# Design review: a helical minibinder against an Enterococcus PIN domain-containing protein

Target sequence, possibly one domain of the full protein: MTKYKAKRVVIDTNVILDYLLGRGSKSHQEAIKQIYNSSIYGLCEGVITASTLTDLFYILDGAAGVDARREVKKLIQVHTVLTVTEADCLQALDSTMTDFEDAVLAACAKRNQIDSLVTTNTADFESSGLIVYTVAEFVQQLKRG

Starting binder, 87 residues: MSKLSFDERFELYAEEMQERAEKAVKKLKSMGYSEKSIEEIISDALDIAFAYYESLAEEEDEDSDEIAAKSEEKKAEIIKRALKLLQ

The two are predicted to dock like this:
Amino acid sequence: MTKYKAKRVVIDTNVILDYLLGRGSKSHQEAIKQIYNSSIYGLCEGVITASTLTDLFYILDGAAGVDARREVKKLIQVHTVLTVTEADCLQALDSTMTDFEDAVLAACAKRNQIDSLVTTNTADFESSGLIVYTVAEFVQQLKRG
Amino acid sequence: MSKLSFDERFELYAEEMQERAEKAVKKLKSMGYSEKSIEEIISDALDIAFAYYESLAEEEDEDSDEIAAKSEEKKAEIIKRALKLLQ
Repeated sequence: MTKYKAKRVVIDTNVILDYLLGRGSKSHQEAIKQIYNSSIYGLCEGVITASTLTDLFYILDGAAGVDARREVKKLIQVHTVLTVTEADCLQALDSTMTDFEDAVLAACAKRNQIDSLVTTNTADFESSGLIVYTVAEFVQQLKRG
Repeated sequence: MSKLSFDERFELYAEEMQERAEKAVKKLKSMGYSEKSIEEIISDALDIAFAYYESLAEEEDEDSDEIAAKSEEKKAEIIKRALKLLQ
């Protein structure tokens, strides 16, 4: 391989929340950190949507000891941020996925030709049509190419 | 062009990782990260980067012990050189 090409991956809102709020096991936290650090370094391209940012702000603004504006600004600096369109919402309404916001995320990913998503719960995205990774699985994917 | 040897590809990869590390250091410094945080971020990413290339070596039947040793040397060198940008 003469040039490394970063794998693009959509990051589910709950992965970010687990990291920022300290949720999950120590190994879970370490794996999320590895994904973040890999994205900063350029080994992968971490992708989020504008709707993810609004959800995060809402939740973080209600959390004690968290500066929601600072955290959202940092996420924008580190990740590729996708617009969310009417077409994404319409596609999501036609989806068999149970959660509307998850369906919008999946539709947005597909419209941008991103085939992979990392999540805390793969069952939520089983019918998305994406290659769905747990946090730990995506770290292993980065190590193996 | 002639087919590059595994060693030649490894060295080119290490040079690319050096360039990425220097860019990451500059970006993180501008975002206000401490030197300790920057070193940790670079170290974590390099562990993943060289695990990837070590996996590739196994697929191509290269000497895995030799490649692992070279990887450790390169990671240490990359970190040392990249952190000099903070001085």

The site centres on the target helix carrying Asn37, Ile40 and Tyr41, and the loop that follows with Gly42 and Leu43. Around it lie the target's N-terminal segment at Tyr4, its C-terminal stretch from Leu142 to Gly145, and its Gln77. Binder helix 1 runs from target Tyr4 past Tyr41 to Gln77, while helix 2 runs from target Asn37 to the target's C terminus.

All structures and effects on binding described here are computed, and none is measured. Each design is made from the running best and compared with it, and replacements always refer to binder residues.

## Where helices 1 and 2 meet the target

The first design makes Met17→Val in helix 1, where the methionine forms a backbone hydrogen bond to target Tyr41. It ranks lower than the start, which remains the running best. Valine keeps that bond, so the contacts do not explain the drop, though a β-branched side chain may suit the helix less well.

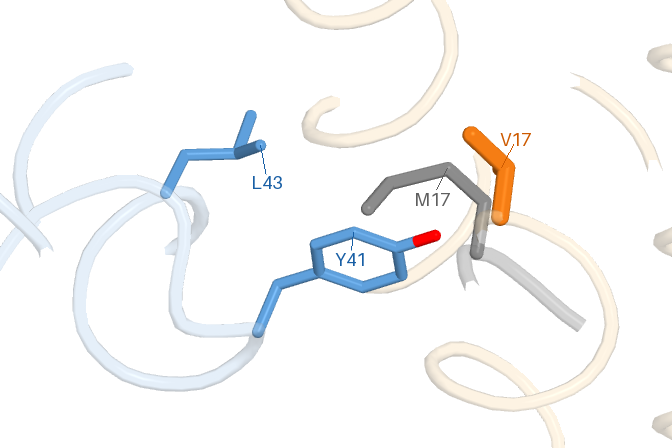
Met17→Val beside target Tyr41 and Leu43, with the old side chain gray, the new one orange and target residues blue. The close-ups each come from a single predicted structure, whose polar contacts are dashed; some don't hold up in repeat predictions, and the text doesn't count them.

Ala51→Pro alters a helix 2 residue that rests against target Lys143. Predicted binding is essentially unchanged, and the replacement is not kept. Proline touches the same lysine, and binder Met17 gains contact with target Leu43. Proline usually strains a helix, but this position appears to tolerate it.

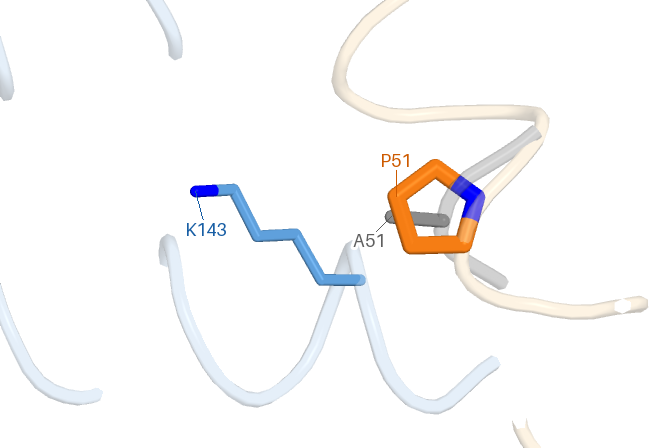
Ala51→Pro beside target Lys143.

The next design is Glu16→Arg + Ala24→Ile + Ile48→Trp + Ala49→Glu. Binder Glu16 touches target Tyr4 and bonds to its backbone, and the two alanines meet target Tyr41 and Leu43, respectively. Binder Ile48 sits among target Gln34, Leu43, Leu142 and Lys143. The design ranks far lower and is dropped. No reliable bound arrangement emerges, so there are no new contacts to read. Bulk and charge beside target Leu43 are plausible causes, but neither is isolated.

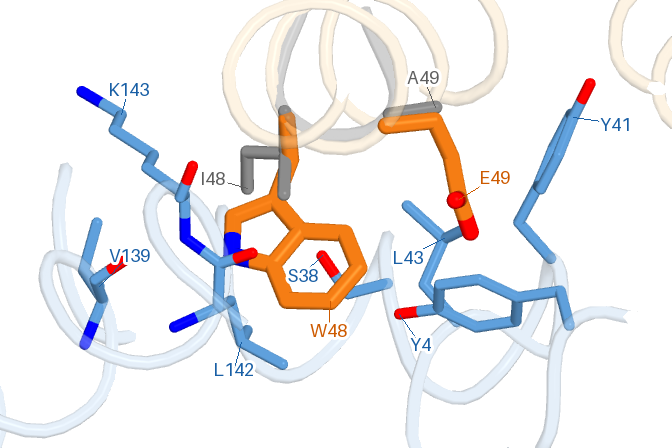
Ile48→Trp + Ala49→Glu laid onto the earlier design's pose, near target Tyr41, Leu43, Leu142 and Lys143.

## Helix 3, behind the binding face

Ile79→Leu changes a residue with no persistent target contact. Predicted binding is improved, and this design becomes the running best. Leucine also makes no lasting contact, but binder Met17 now lies against target Leu43. The Ala51→Pro design gains that same contact without benefit, so the cause is uncertain and may lie in the binder's internal packing.

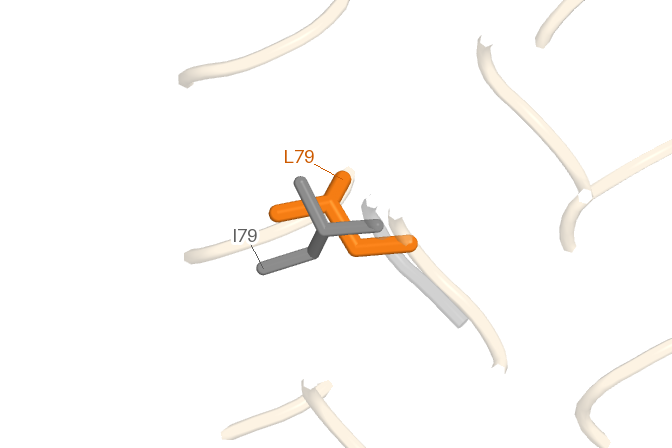
Ile79→Leu, with no target residue near enough to be drawn.

## Around target Tyr4 and Tyr41

Arg20→Gln + Ile41→Gln + Ala45→Arg + Ile48→Met spans both contact helices. Binder Arg20 lies against both target tyrosines and bonds to the backbone of Tyr4. Binder Ile41 covers target Asn37 and Ile40, Ala45 faces target Tyr41, and Ile48 sits by target Leu43 and Leu142. The combination ranks far worse and is discarded. The binder cannot be placed with confidence, perhaps because arginine crowds target Tyr41 or glutamine covers target Ile40 poorly.

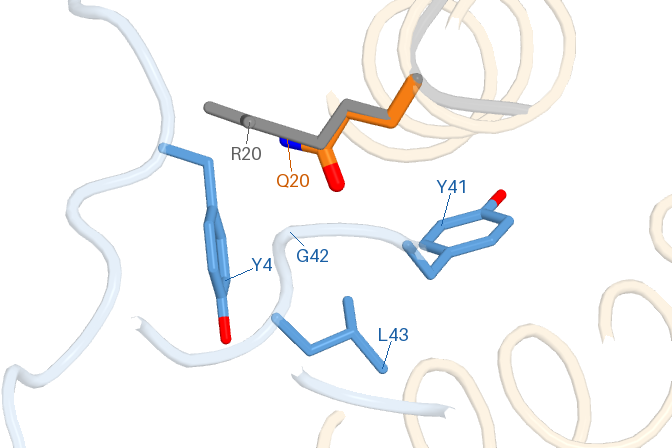
Arg20→Gln laid onto the earlier design's pose, with target Tyr4, Tyr41, Gly42 and Leu43.

Tyr13→Glu replaces a ring that leans on target Tyr4. This design is predicted to bind far more weakly, so the tyrosine stays. Glutamate still touches target Tyr4 and adds a hydrogen bond to it, and binder Ala21 gains a backbone bond to target Tyr41. However, binder Glu16 loses target Lys3, and binder Leu46 loses target Tyr41. The new polar bonds seem a poor substitute for contact between two aromatic rings.

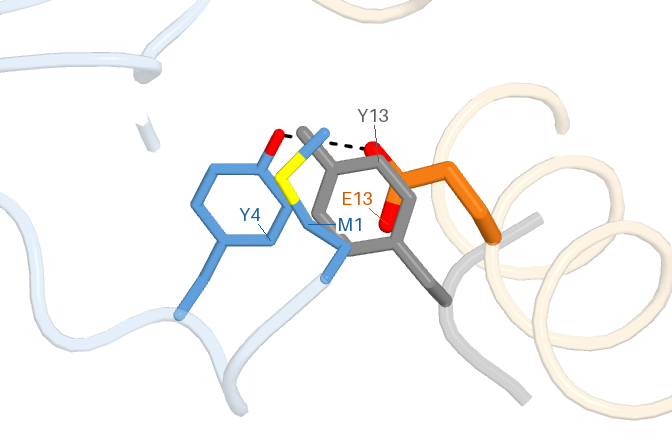
Tyr13→Glu beside target Met1 and Tyr4.

In Met17→Gln + Ala21→Val + Ile41→Asp + Ile48→Gln, the outgoing methionine touches target Tyr4, Tyr41 and Leu43, and the alanine touches target Tyr41. The isoleucines cover the patches around target Ile40 and Leu43. Predicted binding is greatly reduced, and nothing is kept. No dependable complex is modelled. A likely reason is that polar groups must shed water to cover largely nonpolar surface and get little in return.

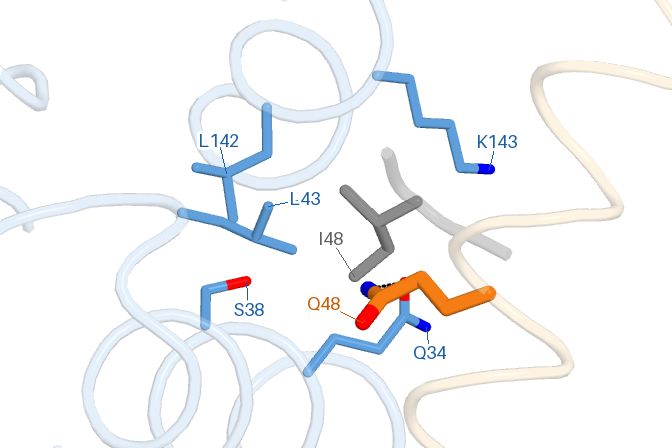
Ile48→Gln among target Gln34, Ser38, Leu43, Leu142 and Lys143.

Ile41→Thr + Leu46→Lys + Ile48→Trp + Ile78→Phe changes the same two isoleucines, along with binder Leu46, which rests on target Tyr41, and binder Ile78, which only grazes it. The design ranks far lower, leaving the running best as it is. Its position on the target is uncertain. Every design so far that replaces binder Ile48 ends this way, which suggests a close fit there, although other replacements always accompany it.

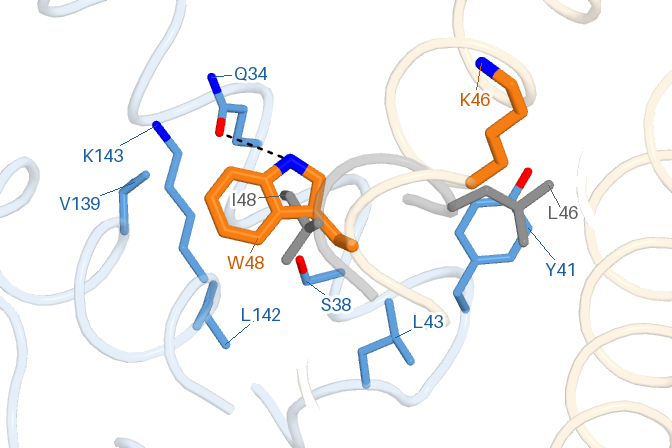
Ile48→Trp + Leu46→Lys near target Gln34, Tyr41, Leu43, Leu142 and Lys143.

Glu16→Asp shortens a side chain that touches target Lys3 and Tyr4 and bonds to the latter's backbone. Predicted binding is greatly improved, and Asp16 joins Leu79 in the running best. Aspartate keeps the hydrogen bond and the lysine contact but no longer lies against target Tyr4. No added contact explains the gain. Possibly the shorter, less flexible acid gives up less freedom in making the same bond.

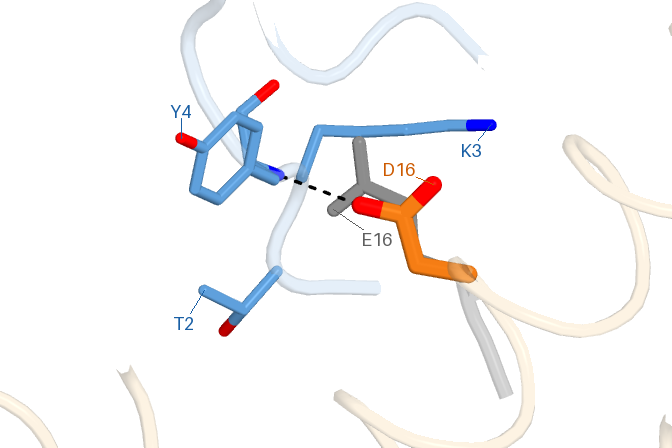
Glu16→Asp beside target Thr2, Lys3 and Tyr4.

## Along the target's central helix

Ala24→Met enlarges a residue that, in the running best, touches target Ile40. The design ranks worse, and alanine stays. Methionine reaches both Ile40 and Tyr41 of the target, and gains elsewhere include a salt bridge from binder Asp44 to target Lys33. Yet binder Asp16 loses its bond to target Tyr4, Met17 loses contact with that tyrosine, and Glu19 loses its salt bridge to target Lys3. The extra bulk may lever helix 1 away from the target's N terminus.

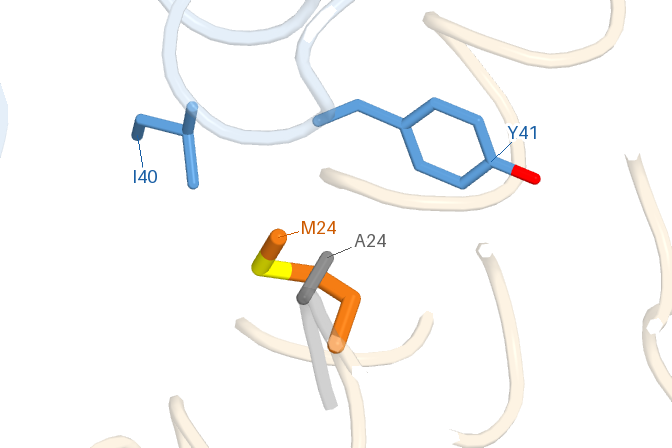
Ala24→Met beside target Ile40 and Tyr41.

Leu12→Val + Glu19→Asp + Asp44→Leu + Ala51→Glu alters the rim. Binder Leu12 touches target Met1, Glu19 pairs with target Lys3, and Ala51 meets target Lys143. Binder Asp44 bonds to target Asn37 while sitting near the like charge of target Glu30. Predicted binding is reduced, and the set is dropped.

Valine shifts to target Thr2, the shorter acid loses its salt bridge, leucine only brushes target Lys33 and Asn37, and glutamate stays on target Lys143. Binder Arg20 no longer rests on target Tyr4. The losses apparently outweigh new links from binder Glu40 to target Lys33 and from binder Ser55 to the backbone of target Lys143.

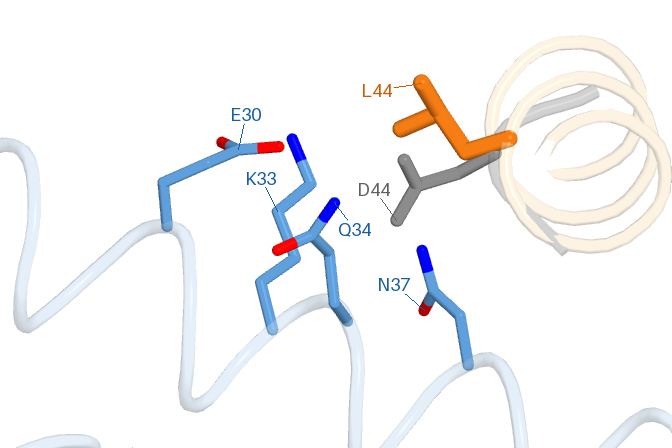
Asp44→Leu among target Glu30, Lys33, Gln34 and Asn37.

Leu46→His puts a polar ring where leucine lies against target Tyr41. It ranks lower and is not carried forward. Histidine keeps the contact and adds a hydrogen bond, and some contacts form elsewhere. Binder Met17, though, loses target Tyr4 and Leu43 as well as its backbone bond to target Tyr41. Accommodating histidine probably unsettles the neighbouring packing.

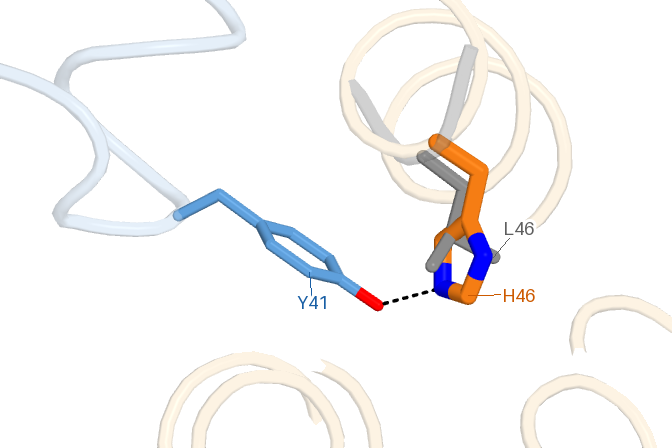
Leu46→His beside target Tyr41.

Next comes Ala24→Leu + Lys27→Tyr + Leu28→Ile + Leu46→Met. Binder Ala24 and Leu28 touch target Ile40, Lys27 bonds to the backbone of target Gln77, and Leu46 meets target Tyr41. The design is predicted to bind far more weakly and is set aside. The new tyrosine preserves the backbone bond and the new leucine spans target Ile40 and Tyr41, but binder Ile28 and Met46 scarcely reach their partners. Binder Asp16 and Met17 lose their links to the target's N terminus, echoing Ala24→Met and suggesting that bulk at position 24 contributes.

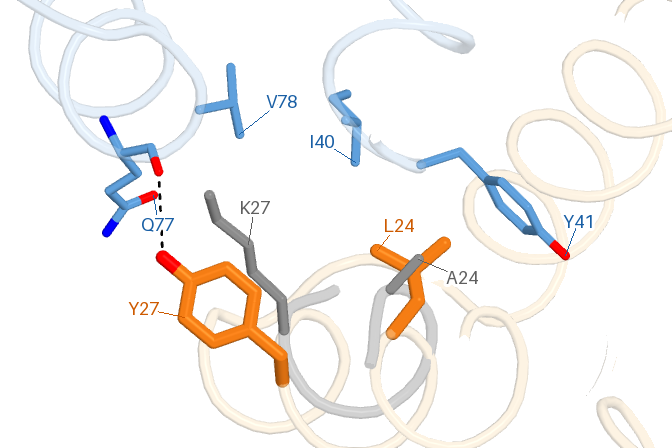
Ala24→Leu + Lys27→Tyr near target Ile40, Tyr41, Gln77 and Val78.

## The rim and the target's chain ends

In Lys3→Asn + Asp44→Ser + Tyr53→Met + Leu56→Lys, only the aspartate starts with a persistent contact, its bond to target Asn37 near target Glu30. The design ranks higher, and all four replacements enter the running best.

Serine bonds to and rests against target Asn37, and binder Lys56 bonds to the backbone of target Arg144. Binder Asn3 and Met53 make no lasting contact, and Glu19 loses its salt bridge to target Lys3. Unlike leucine at position 44, serine removes the charge repulsion while keeping the hydrogen bond. Either this or the lysine's new bond could explain the gain, but their shares cannot be separated.

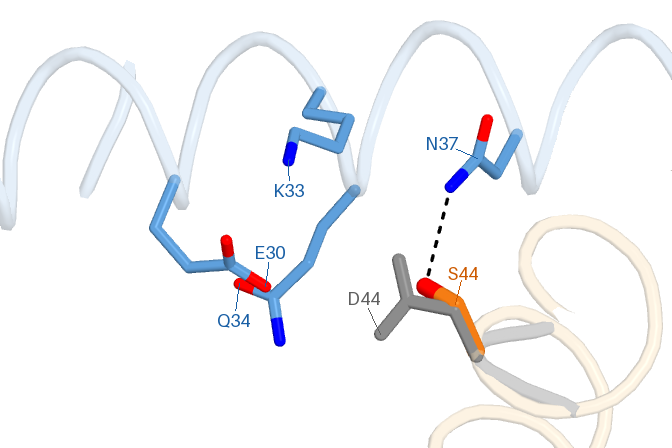
Asp44→Ser among target Glu30, Lys33, Gln34 and Asn37.

Met17→Trp + Met31→Gln + Tyr33→Gln + Tyr52→Asp reaches across the site. Binder Met17 bridges target Tyr4, Tyr41 and Leu43, Met31 touches target Gln77, and Tyr33 skims target Lys74. Binder Tyr52 lies between target Tyr4 and target residues Lys143 to Gly145, with a backbone-to-backbone bond to that lysine. Predicted binding is sharply reduced, so the running best stands. No trustworthy placement results. Crowding at position 17 and loss of the ring at 52 are both possible causes.

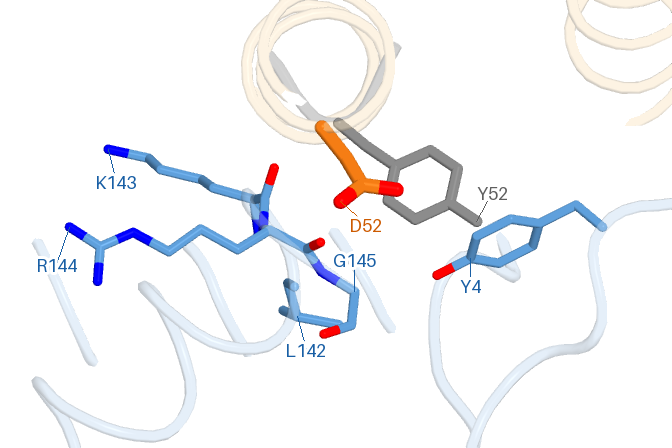
Tyr52→Asp laid onto the earlier design's pose, with target Tyr4 and Leu142 through Gly145.

Another design combines Leu4→Arg + Tyr13→Glu + Arg20→His + Ser55→Asn. Binder Leu4 has no regular target partner, Tyr13 leans on target Tyr4, and Ser55 grazes target Lys143 and Arg144. Binder Arg20 touches both target tyrosines and bonds to the backbones of target Tyr4 and Gly42. The design ranks far worse and is not kept.

Histidine touches target Tyr41 and Gly42 but makes neither backbone bond, and binder Asp16 loses its bond too. The new arginine finds no steady partner, while glutamate bonds to target Tyr4 and asparagine to the backbone of target Lys143. Histidine's shorter reach may matter, but Tyr13→Glu is very costly alone and could account for much of the drop.

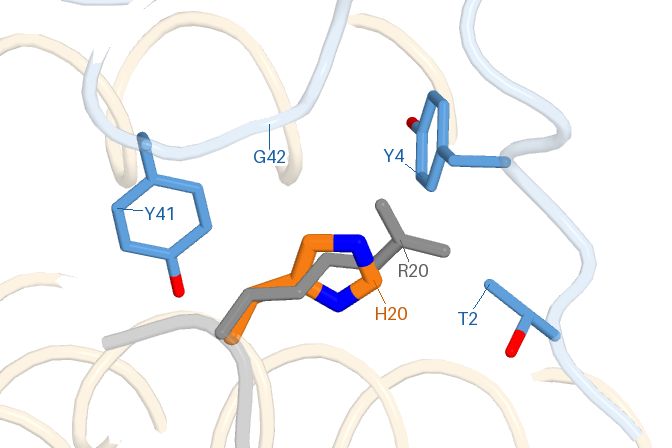
Arg20→His beside target Thr2, Tyr4, Tyr41 and Gly42.

## The whole interface

The overall best design carries Lys3→Asn + Glu16→Asp + Asp44→Ser + Tyr53→Met + Leu56→Lys + Ile79→Leu. It ranks far higher than the start, and its interface is predicted with confidence.

Its sequence: MSNLSFDERFELYAEDMQERAEKAVKKLKSMGYSEKSIEEIISSALDIAFAYMESKAEEEDEDSDEIAAKSEEKKAEILKRALKLLQ

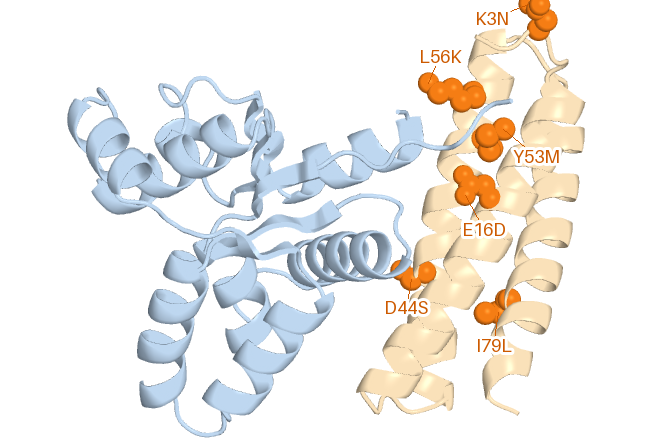
The whole final complex, with the target pale blue, the binder pale orange and side chains that differ from the start as orange spheres.

The predictions favor a closely fitted, nonpolar centre over target Ile40, Tyr41 and Leu43. Binder Met17, Leu28, Ile41, Ile42, Leu46 and Ile48 supply it, with small alanines at 21, 24, 45 and 49. Single replacements support Met17, Ala24 and Leu46, while the case for the others rests on contacts or combined replacements. Behind this face, leucine is preferred to isoleucine at 79.

Around target Tyr4, they favor aromatic rings at binder position 13 and, less certainly, 52, a short acid at 16, and probably arginine at 20 to reach the target backbone. At the rim, a small neutral hydrogen-bonding residue at 44 and lysine at 56 are favored as part of a group.

The changes to avoid, by these predictions, are added bulk at 24, an acid at 13, and polar or oversized side chains in the centre. An extra contact or hydrogen bond is not expected to help if it loosens helix 1 from the target's N-terminal segment.